Shaping a nanobody loop to a strand edge and its greasy flank

An exposed β-strand edge poses a double chemical problem. Its backbone needs well-aligned hydrogen-bond partners, while the hydrophobic side chains beside it must be covered without burying nearby charges unpaired. Here that site belongs to a dinitrogenase iron-molybdenum cofactor biosynthesis domain-containing protein from Bacteroidia, and the binder is a nanobody. All structures and binding outcomes below are computed predictions, and none comes from an assay.

Target: MSNLKNQKKHHPMKVAITSSGKELTSLPDKRFGRCNCFVIYDTESDSVEVVDNPSRDYNEGAGPAAMQLIASKGAGKIITGHLGGKAASVAKQLGIEMTPLDDNQRSVEEVIQMIKQNS

Starting nanobody: QVQLVETGGGLVQTGGSLRLSCKASGRTSSLRQMGWFRQAPGKERDFVAKINWRDGGTTYADSVKGRFTISRDNASNMVYLLMNNLKPEDTAVYYCAASTLKIINRESPGWYKYWGQGTQVTVSS

Folding the sequences together gives this model.
Amino acid sequence: MSNLKNQKKHHPMKVAITSSGKELTSLPDKRFGRCNCFVIYDTESDSVEVVDNPSRDYNEGAGPAAMQLIASKGAGKIITGHLGGKAASVAKQLGIEMTPLDDNQRSVEEVIQMIKQNS
Amino acid sequence: QVQLVETGGGLVQTGGSLRLSCKASGRTSSLRQMGWFRQAPGKERDFVAKINWRDGGTTYADSVKGRFTISRDNASNMVYLLMNNLKPEDTAVYYCAASTLKIINRESPGWYKYWGQGTQVTVSS
Repeated sequence: MSNLKNQKKHHPMKVAITSSGKELTSLPDKRFGRCNCFVIYDTESDSVEVVDNPSRDYNEGAGPAAMQLIASKGAGKIITGHLGGKAASVAKQLGIEMTPLDDNQRSVEEVIQMIKQNS
Repeated sequence: QVQLVETGGGLVQTGGSLRLSCKASGRTSSLRQMGWFRQAPGKERDFVAKINWRDGGTTYADSVKGRFTISRDNASNMVYLLMNNLKPEDTAVYYCAASTLKIINRESPGWYKYWGQGTQVTVSS
């Protein structure tokens, strides 16, 4: 049991938030595969990386492609509004958890603060 | 819950120097990054320099590299901007800014939650 706690400390959790813009005051984007961008929050270092979403312009396969993108950034969790079936299958294969967006009009910064409180 | 107060602005001749100071107070243990922005009349706030709270890493706008130095005194919660070889285009209101997040790939003012009131720097020819 003690070894498991130490393993979790060496395995920081990154959370990908679908965002409508590239600022703290931006609202999250309800779309996953076609969202404007991703905000990748690292809960251990309190760092943020803004990642453009090229899959938003794909004719098809946007959800799975977006899932691979955030996985390549090390995300183990996503916060988004809708996750289509194909994207959900890829998330399951990669071990990525999904948390739905709140109905409230919380900004990306407010979502990050909720993550910090619940950690 | 963080307040920032800038001091050190003023009027200086071209080629002169000024040092700006920013005192952070309140819940400063939550800070991860501090920086300086400037705003000339009719323009947007532009990035000048930032310093990471934990590792002391610094980043500068290209227009000030080699002339400006950002530094921090952890014991006093002070951040400084030493400005050497000042030019008329450096004339602006200078703002101290702070974030509870380390921003990896953006220099935008929209990632800073706390702001000072600003201090005027005027560089005359």

Numbering runs sequentially along each chain, with no antibody scheme. The binder's CDR3 lies along the target strand, where K102 and I104 pair backbones with target D46 and V48. Binder L101 and W111 cover the hydrophobic flank, while binder R32 and K113 form salt bridges with target D46 and E109. Each variant is compared with the parent sequence, the best design up to that point, and every change is in the binder.

With N105P, predicted affinity is much lower. The asparagine rests against target E49 and hydrogen-bonds to the backbone of V50, whereas proline only grazes V48 and V50. Proline cannot donate a hydrogen bond and restricts the backbone, which may explain both that loss and the disappearance of binder R32's salt bridge.

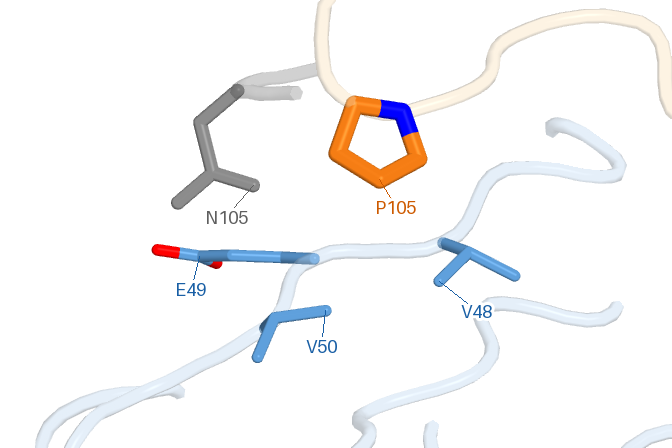
N105P beside target V48, E49 and V50, with the old side chain gray, the new one orange and target residues blue. These views use one predicted model apiece and draw its polar contacts as dashes; some don't hold up in repeat predictions, and the text doesn't count them.

The combination R54K, T100I, N105I and G110F is expected to be a far weaker binder. No reliable pose emerges. Isoleucine lacks the amide of N105, and phenylalanine might crowd the spot where G110 bonds to the backbone of target L24, but the changes cannot be judged separately.

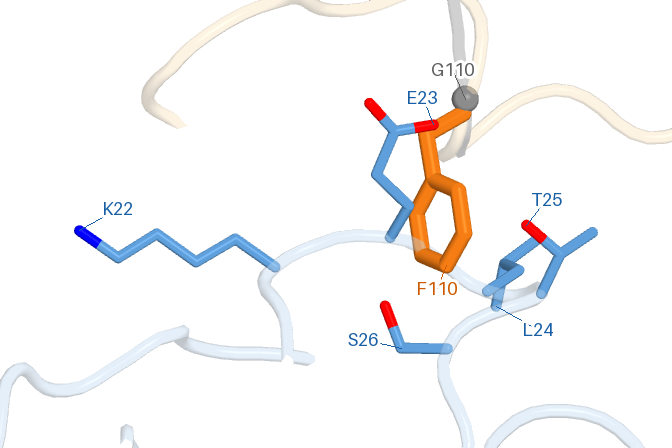
G110F overlaid on the parent's pose, near target K22, E23, L24, T25 and S26.

L101F is predicted to strengthen binding. Like leucine, phenylalanine contacts target Y41, V48 and I112, but it trades D46 for E109. Binder W111 also gains contact with target V108 and I112. The broader aromatic ring probably fills this hydrophobic patch more completely. This variant becomes the parent sequence.

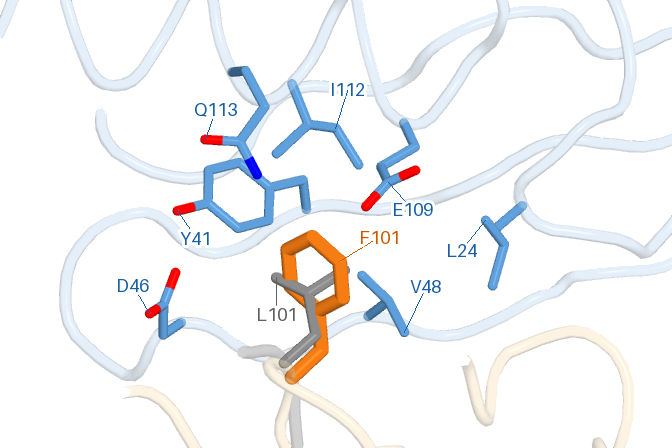
L101F among target L24, Y41, D46, V48, E109, I112 and Q113.

F101E, I103N and I104V together come out far behind in the prediction. The model cannot place this variant with confidence. A carboxylate in a greasy patch flanked by target D46 and E109 is a plausible cause, though the other changes may contribute.

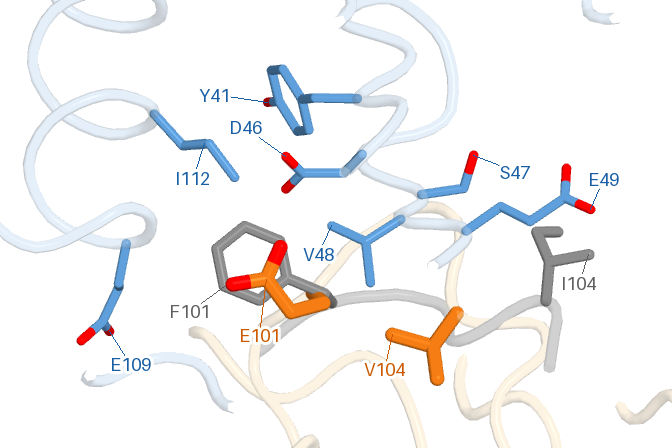
F101E and I104V overlaid on the parent's pose, with target Y41, D46, S47, V48, E49, E109 and I112.

Under I103V alone, the modelled interface deteriorates sharply. Valine actually sits more firmly on target V48 than isoleucine does, but binder I104, N105 and W111 lose packing against target V48, V50 and V108, respectively. The loop may settle differently, although these shifts hardly explain so large a drop.

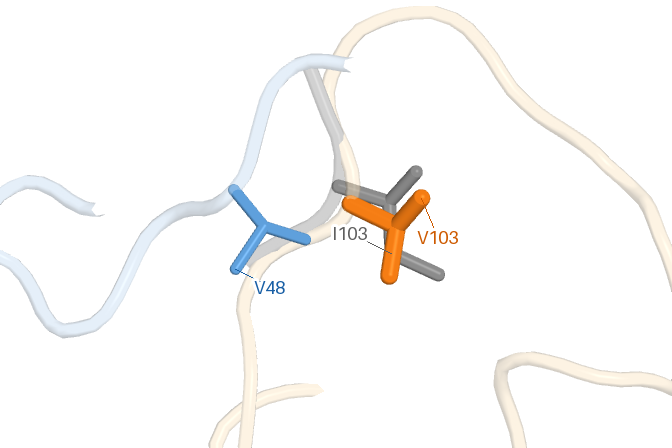
I103V next to target V48.

When I103V is combined with Q33E and S108N, predicted affinity is higher. Binder S108 has no steady partner, but N108 hydrogen-bonds to the backbone of target K22. Position 33 stays off the target, and V103 only brushes V48. The new bond is an attractive explanation, yet no variant isolates it. Evidently the cost of V103 depends on its context. All three changes enter the parent sequence.

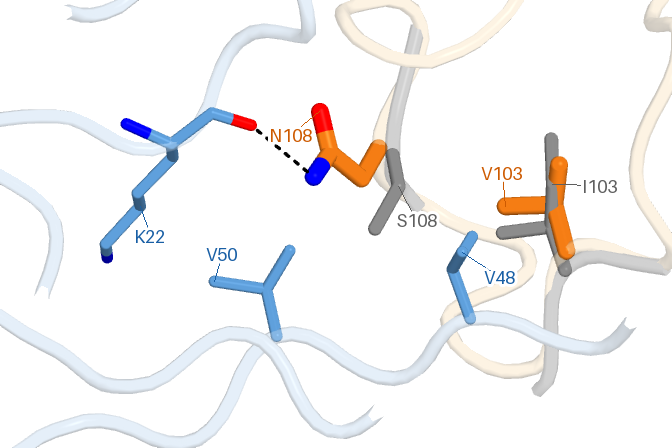
S108N and I103V with target K22, V48 and V50.

R32L, N105S and N108R are together predicted to weaken binding. Leucine still touches target D46 but cannot form a salt bridge. Serine loses the bond to the target's V50 backbone, and arginine replaces the bond to K22 with a positive charge close to that lysine. Any of these could matter.

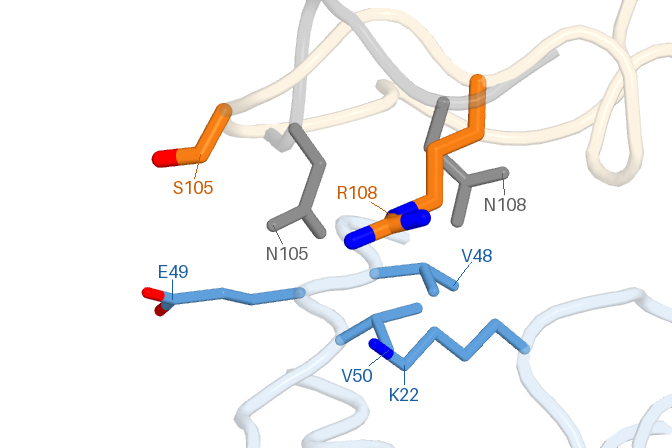
N105S and N108R near target K22, V48, E49 and V50.

N105R by itself comes out behind in the prediction. Arginine gains a salt bridge with target E49, but it approaches the like-charged K73 and gives up the packing and hydrogen bond at V50. An exposed ion pair seems a poor exchange for a short amide that fits the strand edge.

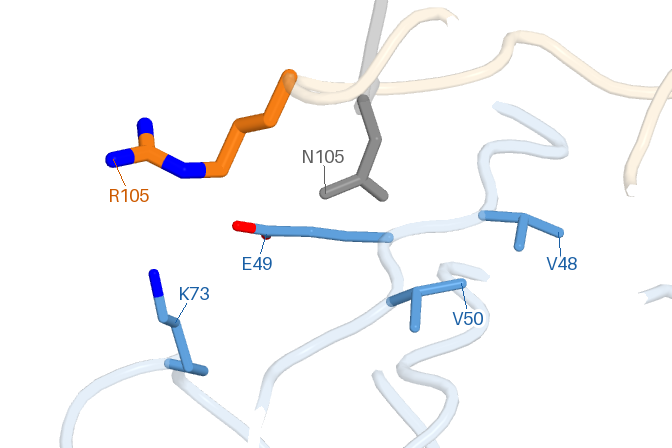
N105R with target V48, E49, V50 and K73.

N105Y is expected to make a much weaker binder. Tyrosine keeps contact with target E49 but, like arginine, loses hold of V50. Added bulk apparently cannot replace the asparagine's well-placed bond.

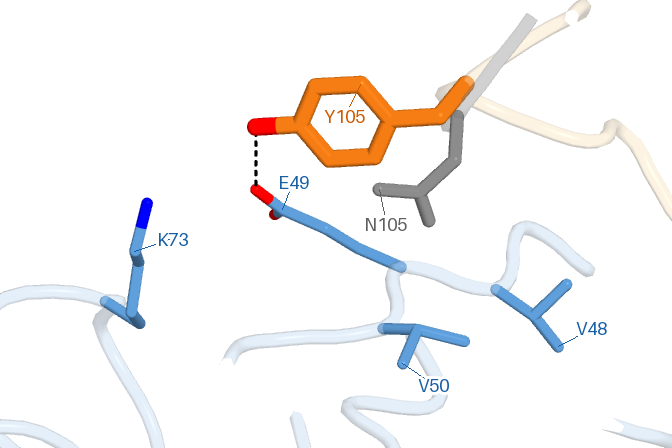
N105Y with target V48, E49, V50 and K73.

I104L leaves predicted affinity essentially unchanged. Both isomers lie against target S47, V48 and E49 and pair backbones with V48, so the position of the branch seems unimportant. The parent sequence keeps isoleucine.

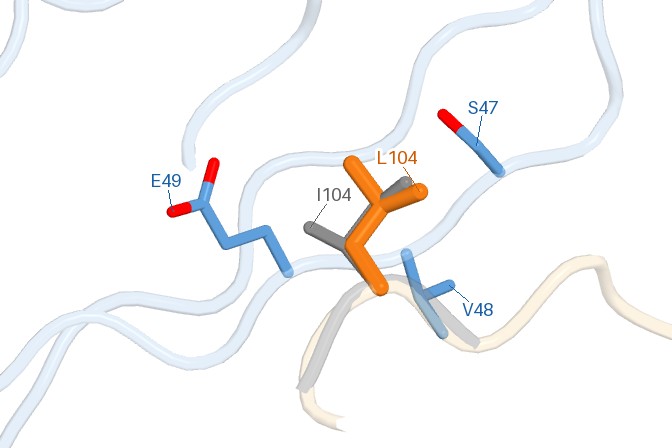
I104L against target S47, V48 and E49.

With F101P, K102R and N105G, the modelled interface deteriorates. Proline retains only target V48 from the patch that phenylalanine covers, and glycine makes no lasting contact. Arginine preserves the backbone bonds of K102 to target D46 and V48, which suggests that the cost lies at the other two positions.

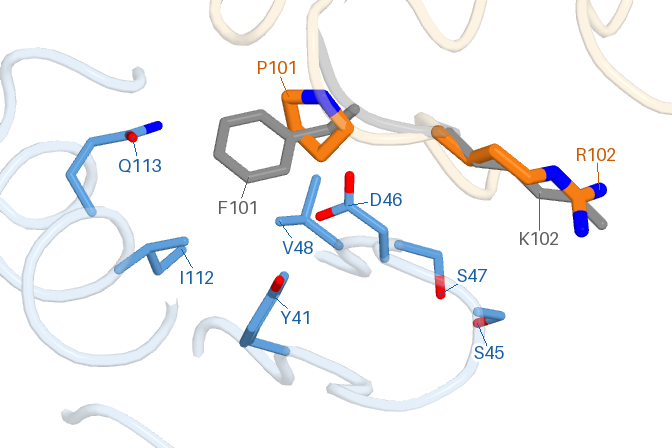
F101P and K102R with target Y41, S45, D46, S47, V48, I112 and Q113.

I104P is predicted to weaken binding severely. The parent residue pairs its backbone with target V48, while the variant has no dependable pose. Proline lacks a backbone NH and suits a paired strand poorly. Since leucine is tolerated here, disrupted pairing is the likely reason.

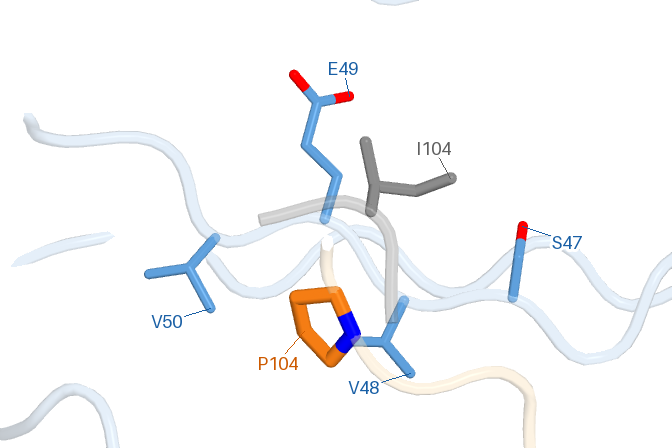
I104P with target S47, V48, E49 and V50.

For R32H, N105Q and G110K together, predicted affinity is far lower. Again the placement is too uncertain to read contacts. Glutamine carries its amide one carbon farther out than asparagine, and lysine adds bulk and charge where glycine meets target L24. Either might disturb the fit.

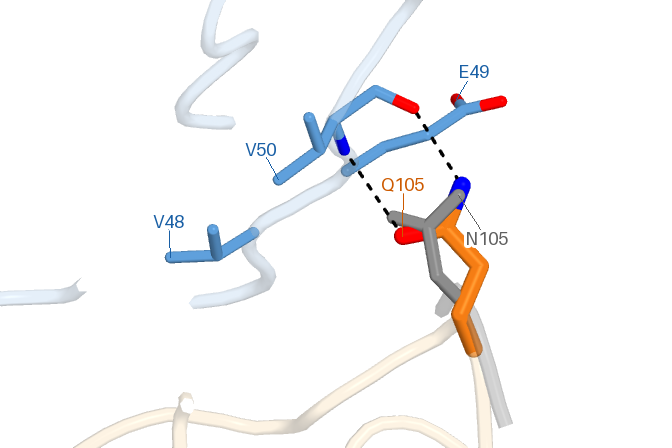
N105Q near target V48, E49 and V50.

T100L comes out level in the prediction. Threonine skims target D46, and leucine adds only glancing contact with target E109 and Q113, probably too little to matter. The change is set aside.

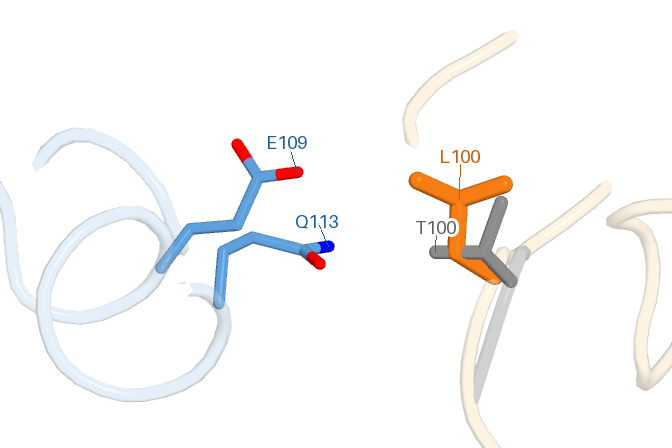
T100L near target E109 and Q113.

The modelled interface holds about steady with T100E, V103P and K113R. Binder R113 keeps the salt bridge to target E109 and adds packing on L24, while E100 brings a like charge near E109. Gains and losses may cancel. Proline at 103 still just brushes target V48, and it may be tolerated because, unlike 104, this position supplies no strand bond in the parent. These changes are not carried forward.

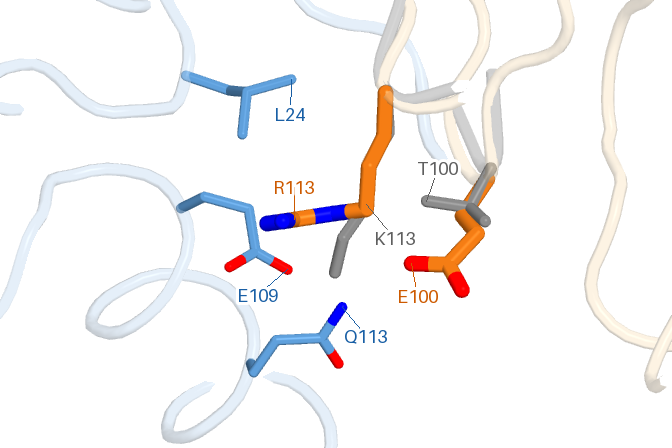
K113R and T100E with target L24, E109 and Q113.

R32H alone is expected to bind about as well as the parent sequence. Histidine makes only light contact with target S45 and D46, shedding both the salt bridge to D46 and the proximity to positively charged K116. The bridge therefore looks dispensable, perhaps because repulsion offsets it. Arginine stays.

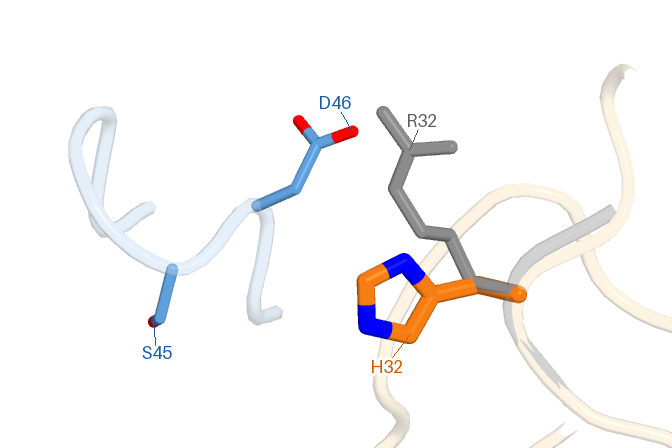
R32H beside target S45 and D46.

N52G, T100L, I104L and E107N together come out ahead in the prediction. Binder positions 52 and 107 have no steady target contact before or after, L100 remains peripheral, and L104 reproduces the contacts of isoleucine. Elsewhere, binder R32 and K113 gain packing against their target partners, D46 and E109. Both leucines are neutral singly, and the contacts do not clearly explain the gain. Removing a negative charge near an acidic surface might help. All four changes are kept.

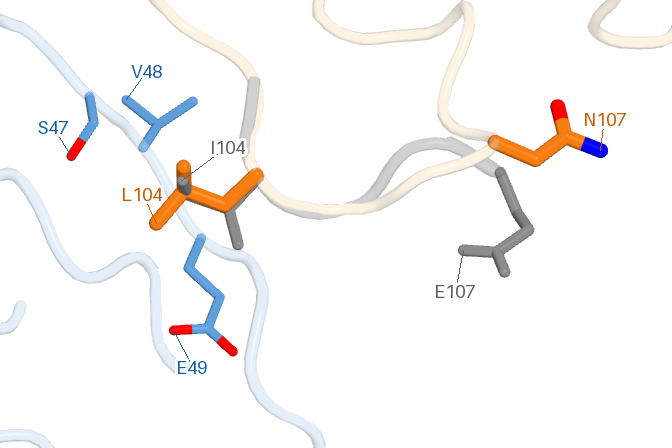
I104L and E107N with target S47, V48 and E49.

This variant is the best design overall, with a confidently modelled interface and much higher predicted affinity than the start. It carries Q33E, N52G, T100L, L101F, I103V, I104L, E107N and S108N.

Final nanobody: QVQLVETGGGLVQTGGSLRLSCKASGRTSSLREMGWFRQAPGKERDFVAKIGWRDGGTTYADSVKGRFTISRDNASNMVYLLMNNLKPEDTAVYYCAASLFKVLNRNNPGWYKYWGQGTQVTVSS

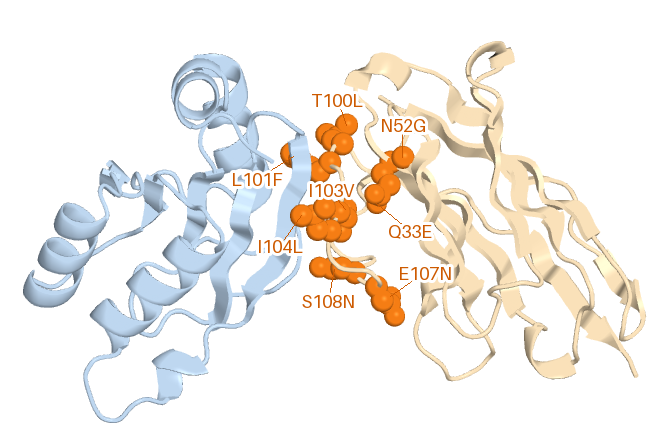
The final complex, with the target pale blue, the binder pale orange and side chains that differ from the start as orange spheres.

For this target, the predictions favor a CDR3 that continues the sheet, with binder positions 102 and 104 bonding to the backbone of target D46 and V48. Isoleucine or leucine suits 104, and asparagine is preferred at 105, where it reaches the target's V50 backbone. On the hydrophobic flank, they favor phenylalanine at 101 against target Y41, V48 and I112, alongside W111, which is never varied. The best design also uses N108 and G110 to bond to the backbone of target K22 and L24, and a positive residue at 113 to meet target E109, though none is tested alone. Binder positions 32 and 100 appear more forgiving. The predictions argue against proline at 104 or 105 and against long or bulky replacements for N105. Less certainly, because the changes come in groups, they discourage charge or proline at 101 and large side chains at 110.